An exposed β-strand surrounded by nonpolar side chains poses a double chemical problem: a partner must satisfy the strand's backbone hydrogen bonds while covering the greasy surface on either side. Our site on protein bem46 from Smittium culicis is of this kind, and the binder is a 71-residue miniprotein.

Target sequence: MISYRGYGISEGKPSEQGIQMDIDATLEFLDTNPITKGTKLVLFGQSIGGAVAIDTAYRYEKKVSGVILENTFTSLPNVVQHVLPKMLSVFISMFVIDKWDSVSKLAKITSIPILFLSGLKDTLVPPSHMSALYKLAKKTSKRQVDMIGFENGNHNDTCSQVGYFDVINTWWNKNSF

Starting binder: SRRESVTRDDDLVLLVIGPGPPERIFEVFRRARFAAVINVGEGPPPIIDRAQRRVLRTDTDSTAAVFAEPD

Predicted starting complex, target first:
């Protein structure tokens, strides 16, 4: 039996709503623990974690002070089409029910500075996804939106590229966290 | 120490959302006292207090005492 939200394999597995609940519990802990209460919040997300970070910033915009995104995609359906053969696009829609539609959410985030870190040789998530998200945020945000490309970065080794941590540290200092 | 005397750098929380970044990102972010690493689909994560080199939990258990490779 498939759950009413299309979570047919979601028992103990990630789902958009299940991950959102995990985030909610984490932020509740941060807000109520005497040691963490009142601290600022910066989000970092890579790949599908970038979709989670955008969703969190959208739902908690007043609580999020900054977002760092690495090698992420415009939505899950859009990236799946590039990875899988296109001959059965309807079939893919039936199995990819978690949308992670970062475009619609990112367009509504206006008050959070965002850093985009893009591996330009990413063979899993085409770098055009990062470019599209960056252009959208640049147009819609009231805060600084920065993007740095790493010429030799692939999906999982962009963090090993020269200057990666220096870029993050410079952005951190510039935004007065 | 009291909160009013601490710079804002000591109060930041970095919520890292999986897949997890290299541990070295915490070394660049010396201003982020707290960190949480959410692995997608594994439930709420522990909160790492870097200043005290300990793990704060979302109150689920005490697995922090069972780390085989302490720092």
């Amino acid at each position: 039996m498939i759950s009413y939200r299309g979570y047919g394999i979601s028992e103990g597995k990630p789902s958009e709503q299940g991950i959102q609940m995990d985030i909610d519990a984490t932020l509740e802990f941060l807000d109520t623990n005497p040691i963490t209460k009142g601290t600022k919040l910066v989000l970092f997300g890579q790949s599908i974690g970038g979709a989670v970070a955008i969703d969190t910033a959208y739902r908690y915009e007043k609580k999020v002070s900054g977002v760092i995104l690495e090698n992420t995609f415009t939505s899950l359906p859009n990236v799946v089409q590039h990875v899988l053969p296109k001959m059965l696009s309807v079939f893919i829609s039936m199995f990819v029910i978690d949308k992670w539609d970062s475009v619609s959410k990112l367009a509504k985030i206006t008050s959070i500075p965002i850093l985009f870190l893009s591996g330009l040789k990413d063979t899993l998530v085409p770098p055009s996804h990062m470019s599209a998200l960056y252009k959208l945020a640049k147009k819609t945000s009231k805060r600084q939106v920065d993007m740095i490309g790493f010429e030799n970065g692939n999906h999982n080794d962009t963090c090993s590229q020269v200057g990666y941590f220096d870029v993050i540290n410079t952005w951190w200092n510039k935004n007065s966290f | 120490s009291r909160r009013e005397s601490v710079t804002r750098d000591d109060d930041l929380v970095l919520l890292v959302i999986g897949p997890g970044p290299p541990e070295r990102i915490f070394e660049v972010f010396r201003r982020a006292r707290f960190a949480a690493v959410i692995n997608v689909g594994e439930g709420p994560p522990p909160i790492i207090d870097r200043a005290q080199r300990r793990v704060l939990r979302t109150d689920t258990d005490s697995t922090a005492a069972v780390f085989a490779e302490p720092d």

Every structure and every effect on binding here is computed, not measured.

In the starting model, binder V13, L15 and I17 make backbone hydrogen bonds along target K40, V42 and F44. On one flank, binder L12, V28, F29 and A32 cover an aromatic patch that includes target F165, W172 and F177. On the other, binder I38, P45, I47 and L56 follow the target helix bearing I23, T26 and F29. Each mutant is compared with the baseline, the best design so far.

R8A is expected to help. Neither arginine nor alanine at this binder loop position keeps a steady contact with the target. Nearby, however, binder D11 gains a backbone hydrogen bond to target K40, and binder L12 reaches target V42. Removing the long, charged side chain may let the strand pairing extend. This mutant becomes the baseline.

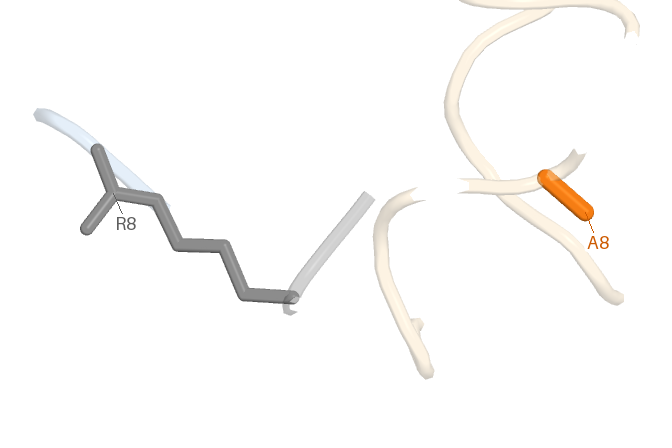
R8A, with the old binder overlaid on the new pose, the old side chain gray and the new orange; target residues, otherwise blue, are too distant to appear. Only one of the repeated predictions is pictured each time, with dashes for its possible hydrogen bonds; the discussion ignores those that don't recur across predictions.

R2F is expected to hurt. The position lies in the binder's first helix, where neither side chain engages the target, so the contacts do not explain the result. R2 stays.

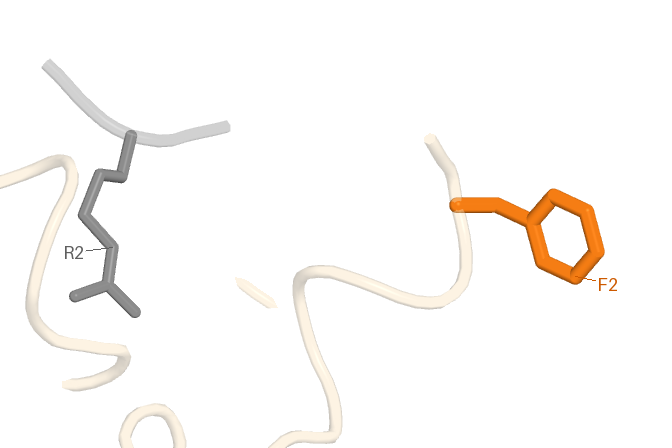
R2F, with the old binder overlaid on the new pose and no target residue near enough to draw.

The combination I38F+T58I+V66P is expected to help greatly. In the binder's second strand, I38 lies against target I19 and I23, and the larger phenylalanine reaches D22 as well. At loop position 58, isoleucine keeps threonine's contact with target F29 and adds T26. Loop position 66 has no lasting target partner before or after. Elsewhere, binder P21 now meets target N156, and binder P22 meets target F44 and Q46.

Fuller nonpolar coverage of the target helix is a plausible reason for the gain, but no replacement is tested alone, so none can take the credit. All three enter the baseline.

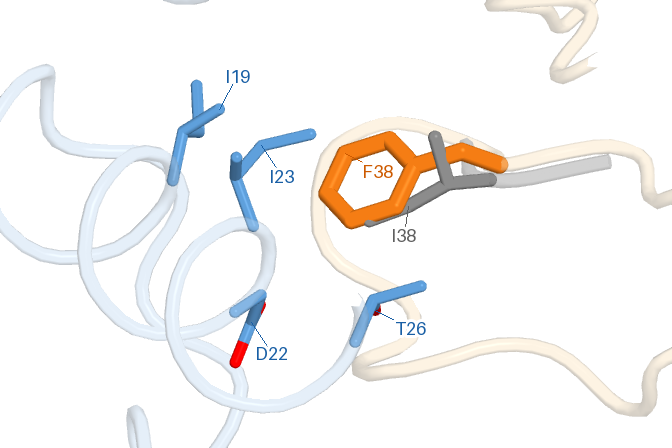
I38F beside target I19, D22, I23 and T26.

With V40L, the extra carbon is expected to hurt. Valine in this binder loop rests on target I19, while leucine touches both I19 and I48. The pose shifts, and although binder L12 gains target V42, binder P21 and P22 lose their contacts with target N156, F44 and Q46. Accommodating the longer side chain may spoil the fit elsewhere. The baseline keeps V40.

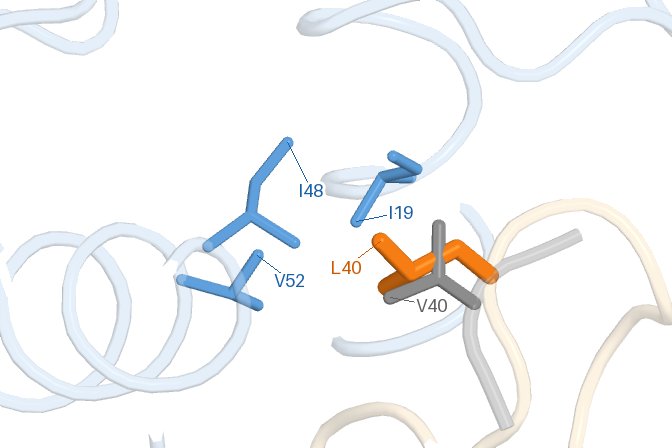
V40L with target I19, I48 and V52.

V6L is expected to make little difference. This position in the binder's first helix has no stable target contact with either side chain, consistent with its tolerating a conservative replacement. Binder V40 picks up target P14 without evident benefit, and the baseline stands.

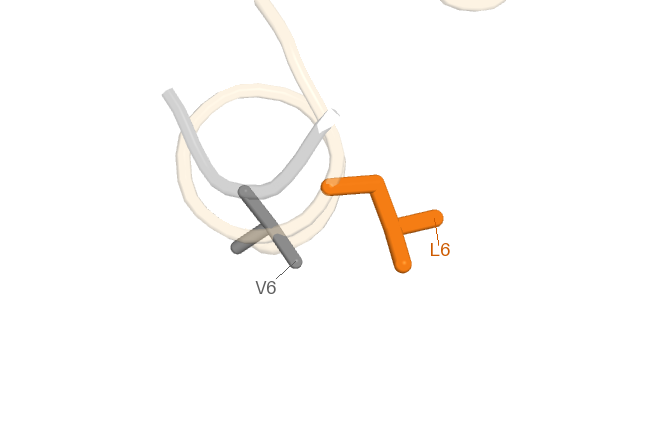
V6L, with no target residue within drawing distance.

Together, V6L+R24D+V40L are expected to hurt. Binder L6 remains out of contact, and L40 again adds target I48 to I19. In the binder's second helix, R24 donates a hydrogen bond to target S160; the shorter, negative aspartate loses that bond and lies against target F165. The contacts of binder P21 and P22 also disappear. Since V40L is unfavorable alone, we cannot assign a separate cost to R24D. None of these replacements is kept.

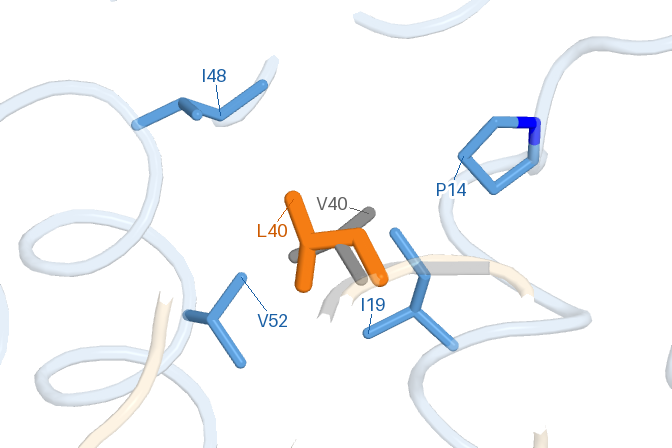
V40L among target P14, I19, I48 and V52.

L12V is expected to leave binding about the same. At the start of the binder's pairing strand, valine reaches the same target residues as leucine: K40, W172 and F177. Its neighbor V13 loses contact with target T39. A smaller aliphatic side chain seems adequate here but offers no advantage, so L12 remains.

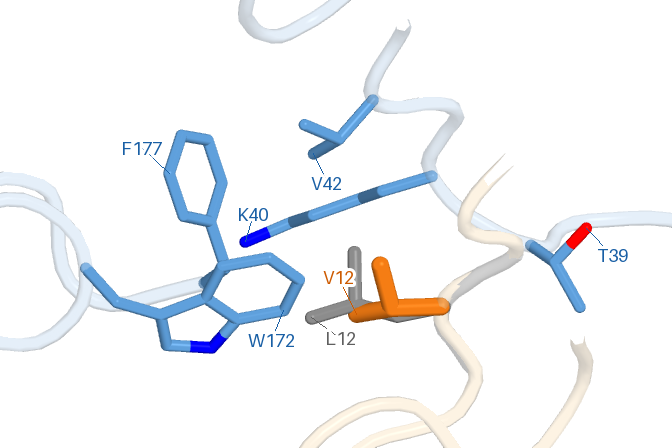
L12V with target T39, K40, V42, W172 and F177.

The mutant V6L+V40L+E42R is expected to hurt. Neither binder position 6 nor the charge reversal at loop position 42 yields a steady contact, while L40 once more spans target I19 and I48. The binder moves, with P21 leaving target N156, P22 leaving target Q46 and V13 leaving target T39. This resembles V40L alone, suggesting that the added replacements do not compensate for it. The baseline is unchanged.

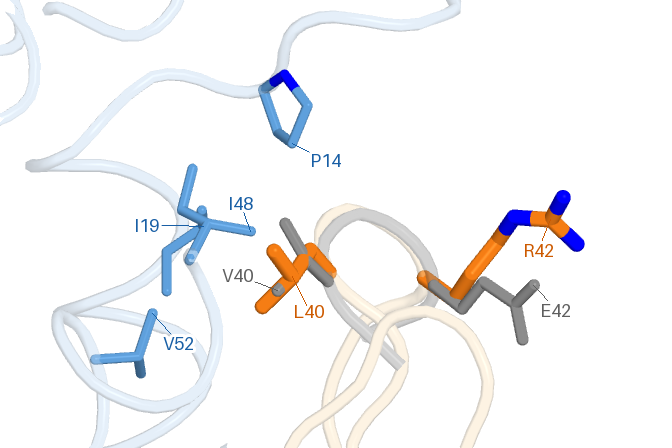
V40L and E42R, shown with target P14, I19, I48 and V52.

R24D+G41S+P45I is expected to hurt badly. Binder position 24 trades its hydrogen bond to target S160 for a contact with C159. In the loop after the binder's second strand, serine grazes target Y4 where G41 had no partner, and isoleucine loses the contact P45 made with target T26. In the shifted pose, binder P19 meets target I48, but P21 and P22 lose their usual partners.

Glycine permits unusual backbone angles and proline restricts them, so replacing both may reshape the loop. That effect cannot be separated from the lost hydrogen bond, and the mutant is set aside.

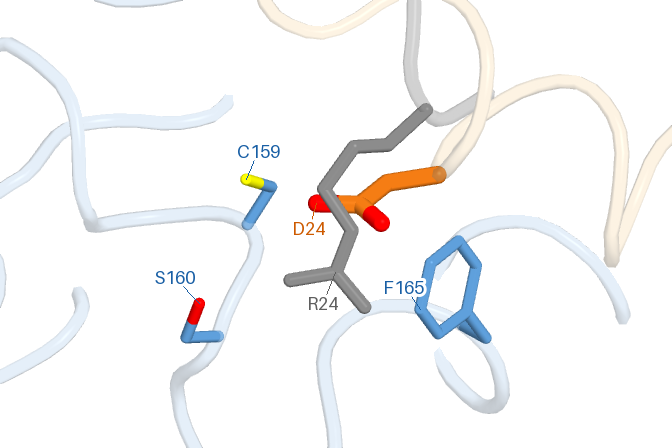
R24D near target C159, S160 and F165.

L12R+V13W+R57W is also expected to hurt severely. In the baseline, binder L12 lies against target K40, W172 and F177, binder V13 nestles among target L30, T39 and L41, and binder R57 brushes target F29 from a loop. The mutant cannot be placed reliably on the target, so it offers no contacts to compare. A charge beside the aromatic patch or a bulky ring in valine's space could disrupt strand pairing, but these are inferences. Nothing is carried forward.

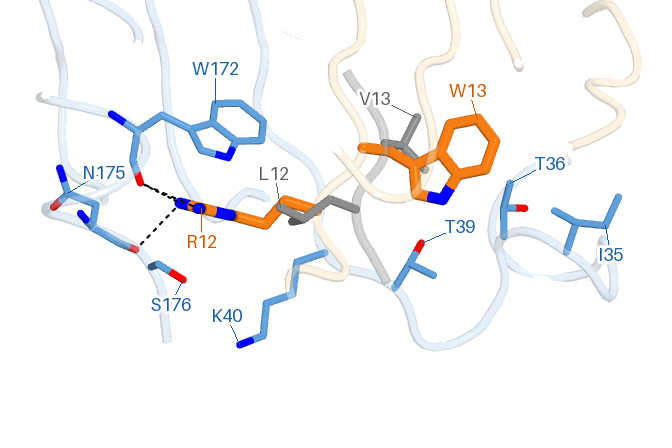
V13W and L12R with target I35, T36, T39, K40, W172, N175 and S176.

Shortening a side chain through L14V is expected to hurt. From the middle of the binder's pairing strand, leucine contacts target V42; valine contacts W172 instead. Binder P21 and P22 also come away from target N156, F44 and Q46. Although valine generally suits strands, leucine's reach and shape may seat this one better. L14 is retained.

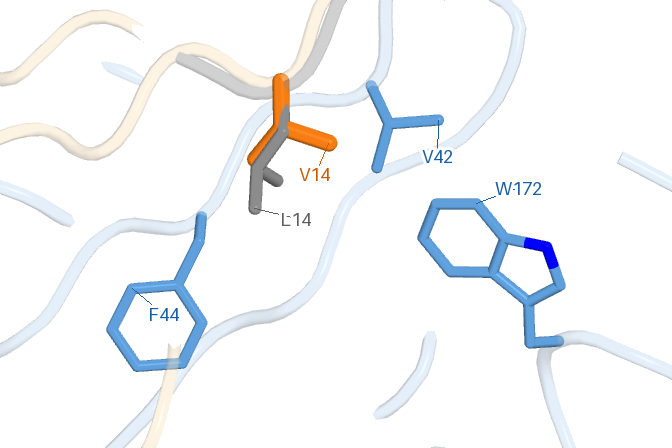
L14V alongside target V42, F44 and W172.

F29M+R31E+I58V is expected to hurt a great deal. All three are binder loop positions. Methionine keeps the contacts of binder F29 with target I168 and W172 but loses N169. Binder R31 hydrogen-bonds to target N169 and N173 and lies against W172, whereas glutamate only skims W172. Valine at position 58 retains target F29 but touches A25 in place of T26.

The pose changes, and binder P21 and P22 lose target N156 and Q46, respectively. Disturbing both flanks at once may account for the size of the loss, though each replacement's share is unknown. The baseline stays.

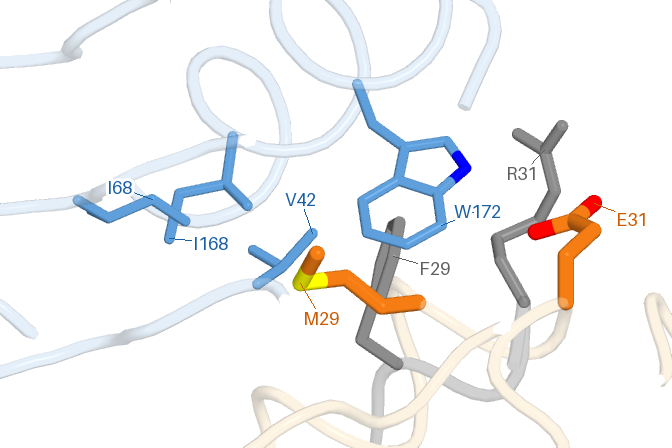
F29M and R31E with target V42, I68, I168 and W172, the old binder overlaid on the new pose.

A36V is expected to hurt sharply. Alanine in the binder's second strand has no steady target contact, and valine makes only a glancing one with target T26. The larger changes lie elsewhere. The pairing strand gains contacts, including a backbone hydrogen bond from binder I17 to target Q46, while binder P21, P22 and F29 lose target N156, Q46 and N169, respectively. The branched side chain may act as a wedge where there is room only for a methyl group. A36 is kept.

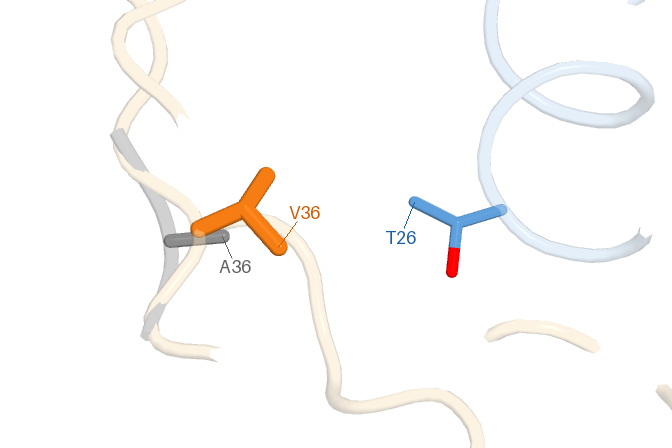
A36V next to target T26.

The charge-preserving replacement R57K is expected to hurt. Both side chains only brush target F29 from this binder loop. Binder E27 gains target F165, while binder P21, P22 and F29 lose target N156, Q46 and I168, respectively. The local contacts do not explain these distant changes, and R57 stays.

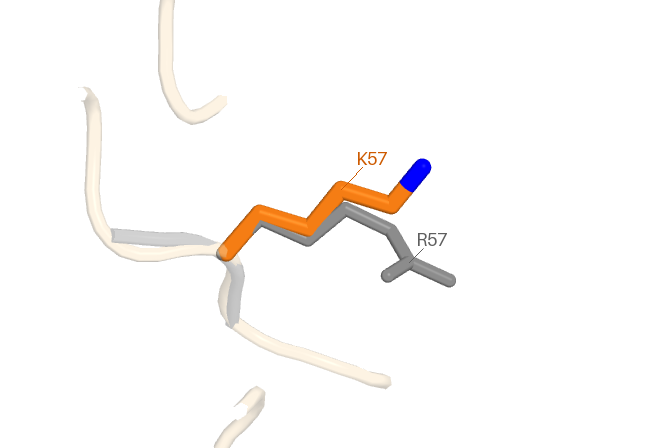
R57K, with no target residue close enough to show.

R24E+F34L+R57V is expected to hurt substantially. Glutamate at binder position 24 gives up the hydrogen bond to target S160 and sits against F165. In the binder's second strand, F34 spans target I35, T36 and T39, whereas leucine reaches only T36. Valine at position 57 loses arginine's faint contact with target F29. As the binder shifts, it gains some contacts but loses others, including those from P21 to target N156 and from P22 to target F44. Reduced coverage and the missing hydrogen bond could both contribute. The mutant is not adopted.

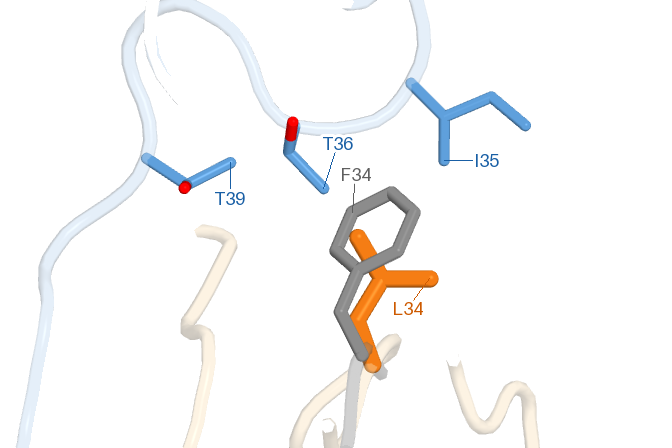
F34L facing target I35, T36 and T39.

L14H is expected to hurt greatly. Histidine still touches target V42, as leucine does, and binder L12 and V28 gain target V42 and I168, respectively. Yet binder P21 and P22 lose target N156, F44 and Q46. A polar ring is probably costly to bury in this nonpolar setting. Taken with L14V, this suggests that the position needs both leucine's shape and its hydrophobicity, and the baseline keeps it.

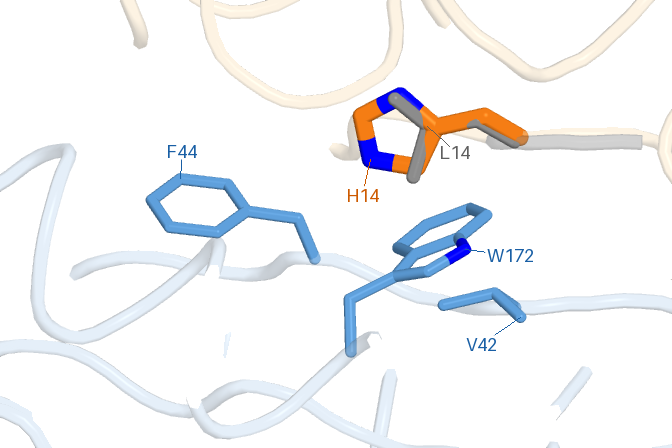
L14H with target V42, F44 and W172.

The best design overall is R8A+I38F+T58I+V66P. It is predicted to bind far better than the starting design, with a confidently modelled interface.

Final binder: SRRESVTADDDLVLLVIGPGPPERIFEVFRRARFAAVFNVGEGPPPIIDRAQRRVLRIDTDSTAAPFAEPD

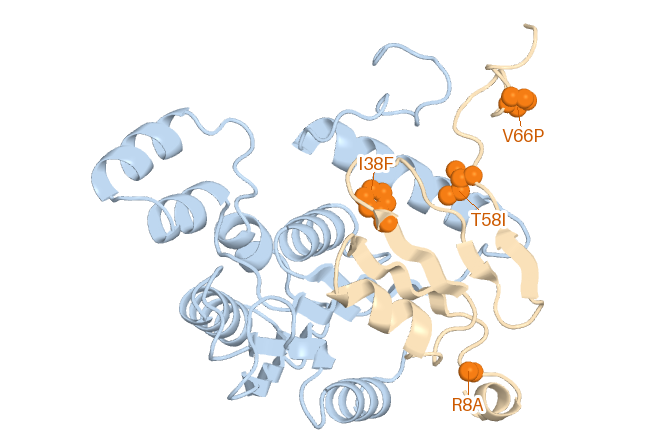
The final complex, with the target pale blue, the binder pale orange and the side chains of R8A, I38F, T58I and V66P as orange spheres.

The predictions favor a binder whose residues 11 to 17 pair with the target backbone from K40 to F44 and present aliphatic side chains from position 12 onward. Binder position 12 accepts leucine or valine, while position 14 prefers leucine to valine or histidine. In the preceding loop, alanine is favored over arginine at position 8.

Along the target's helix and loop from I19 to T39, the favored binder offers aromatic F34 and F38 and nonpolar P45, I47, L56 and I58, although the gain from F38 and I58 is seen only jointly with P66. On the other flank, binder F29 covers target I168 and W172, while binder R24 and R31 donate hydrogen bonds to target S160, N169 and N173. Acidic replacements of those arginines fare poorly, but are tested only in combinations.

The predictions argue against extra bulk at binder A36 and V40, and against R2F and R57K. They favor a pose that keeps binder P21 and P22 against target N156, F44 and Q46, an arrangement that most unfavorable mutants disturb even when they gain contacts elsewhere.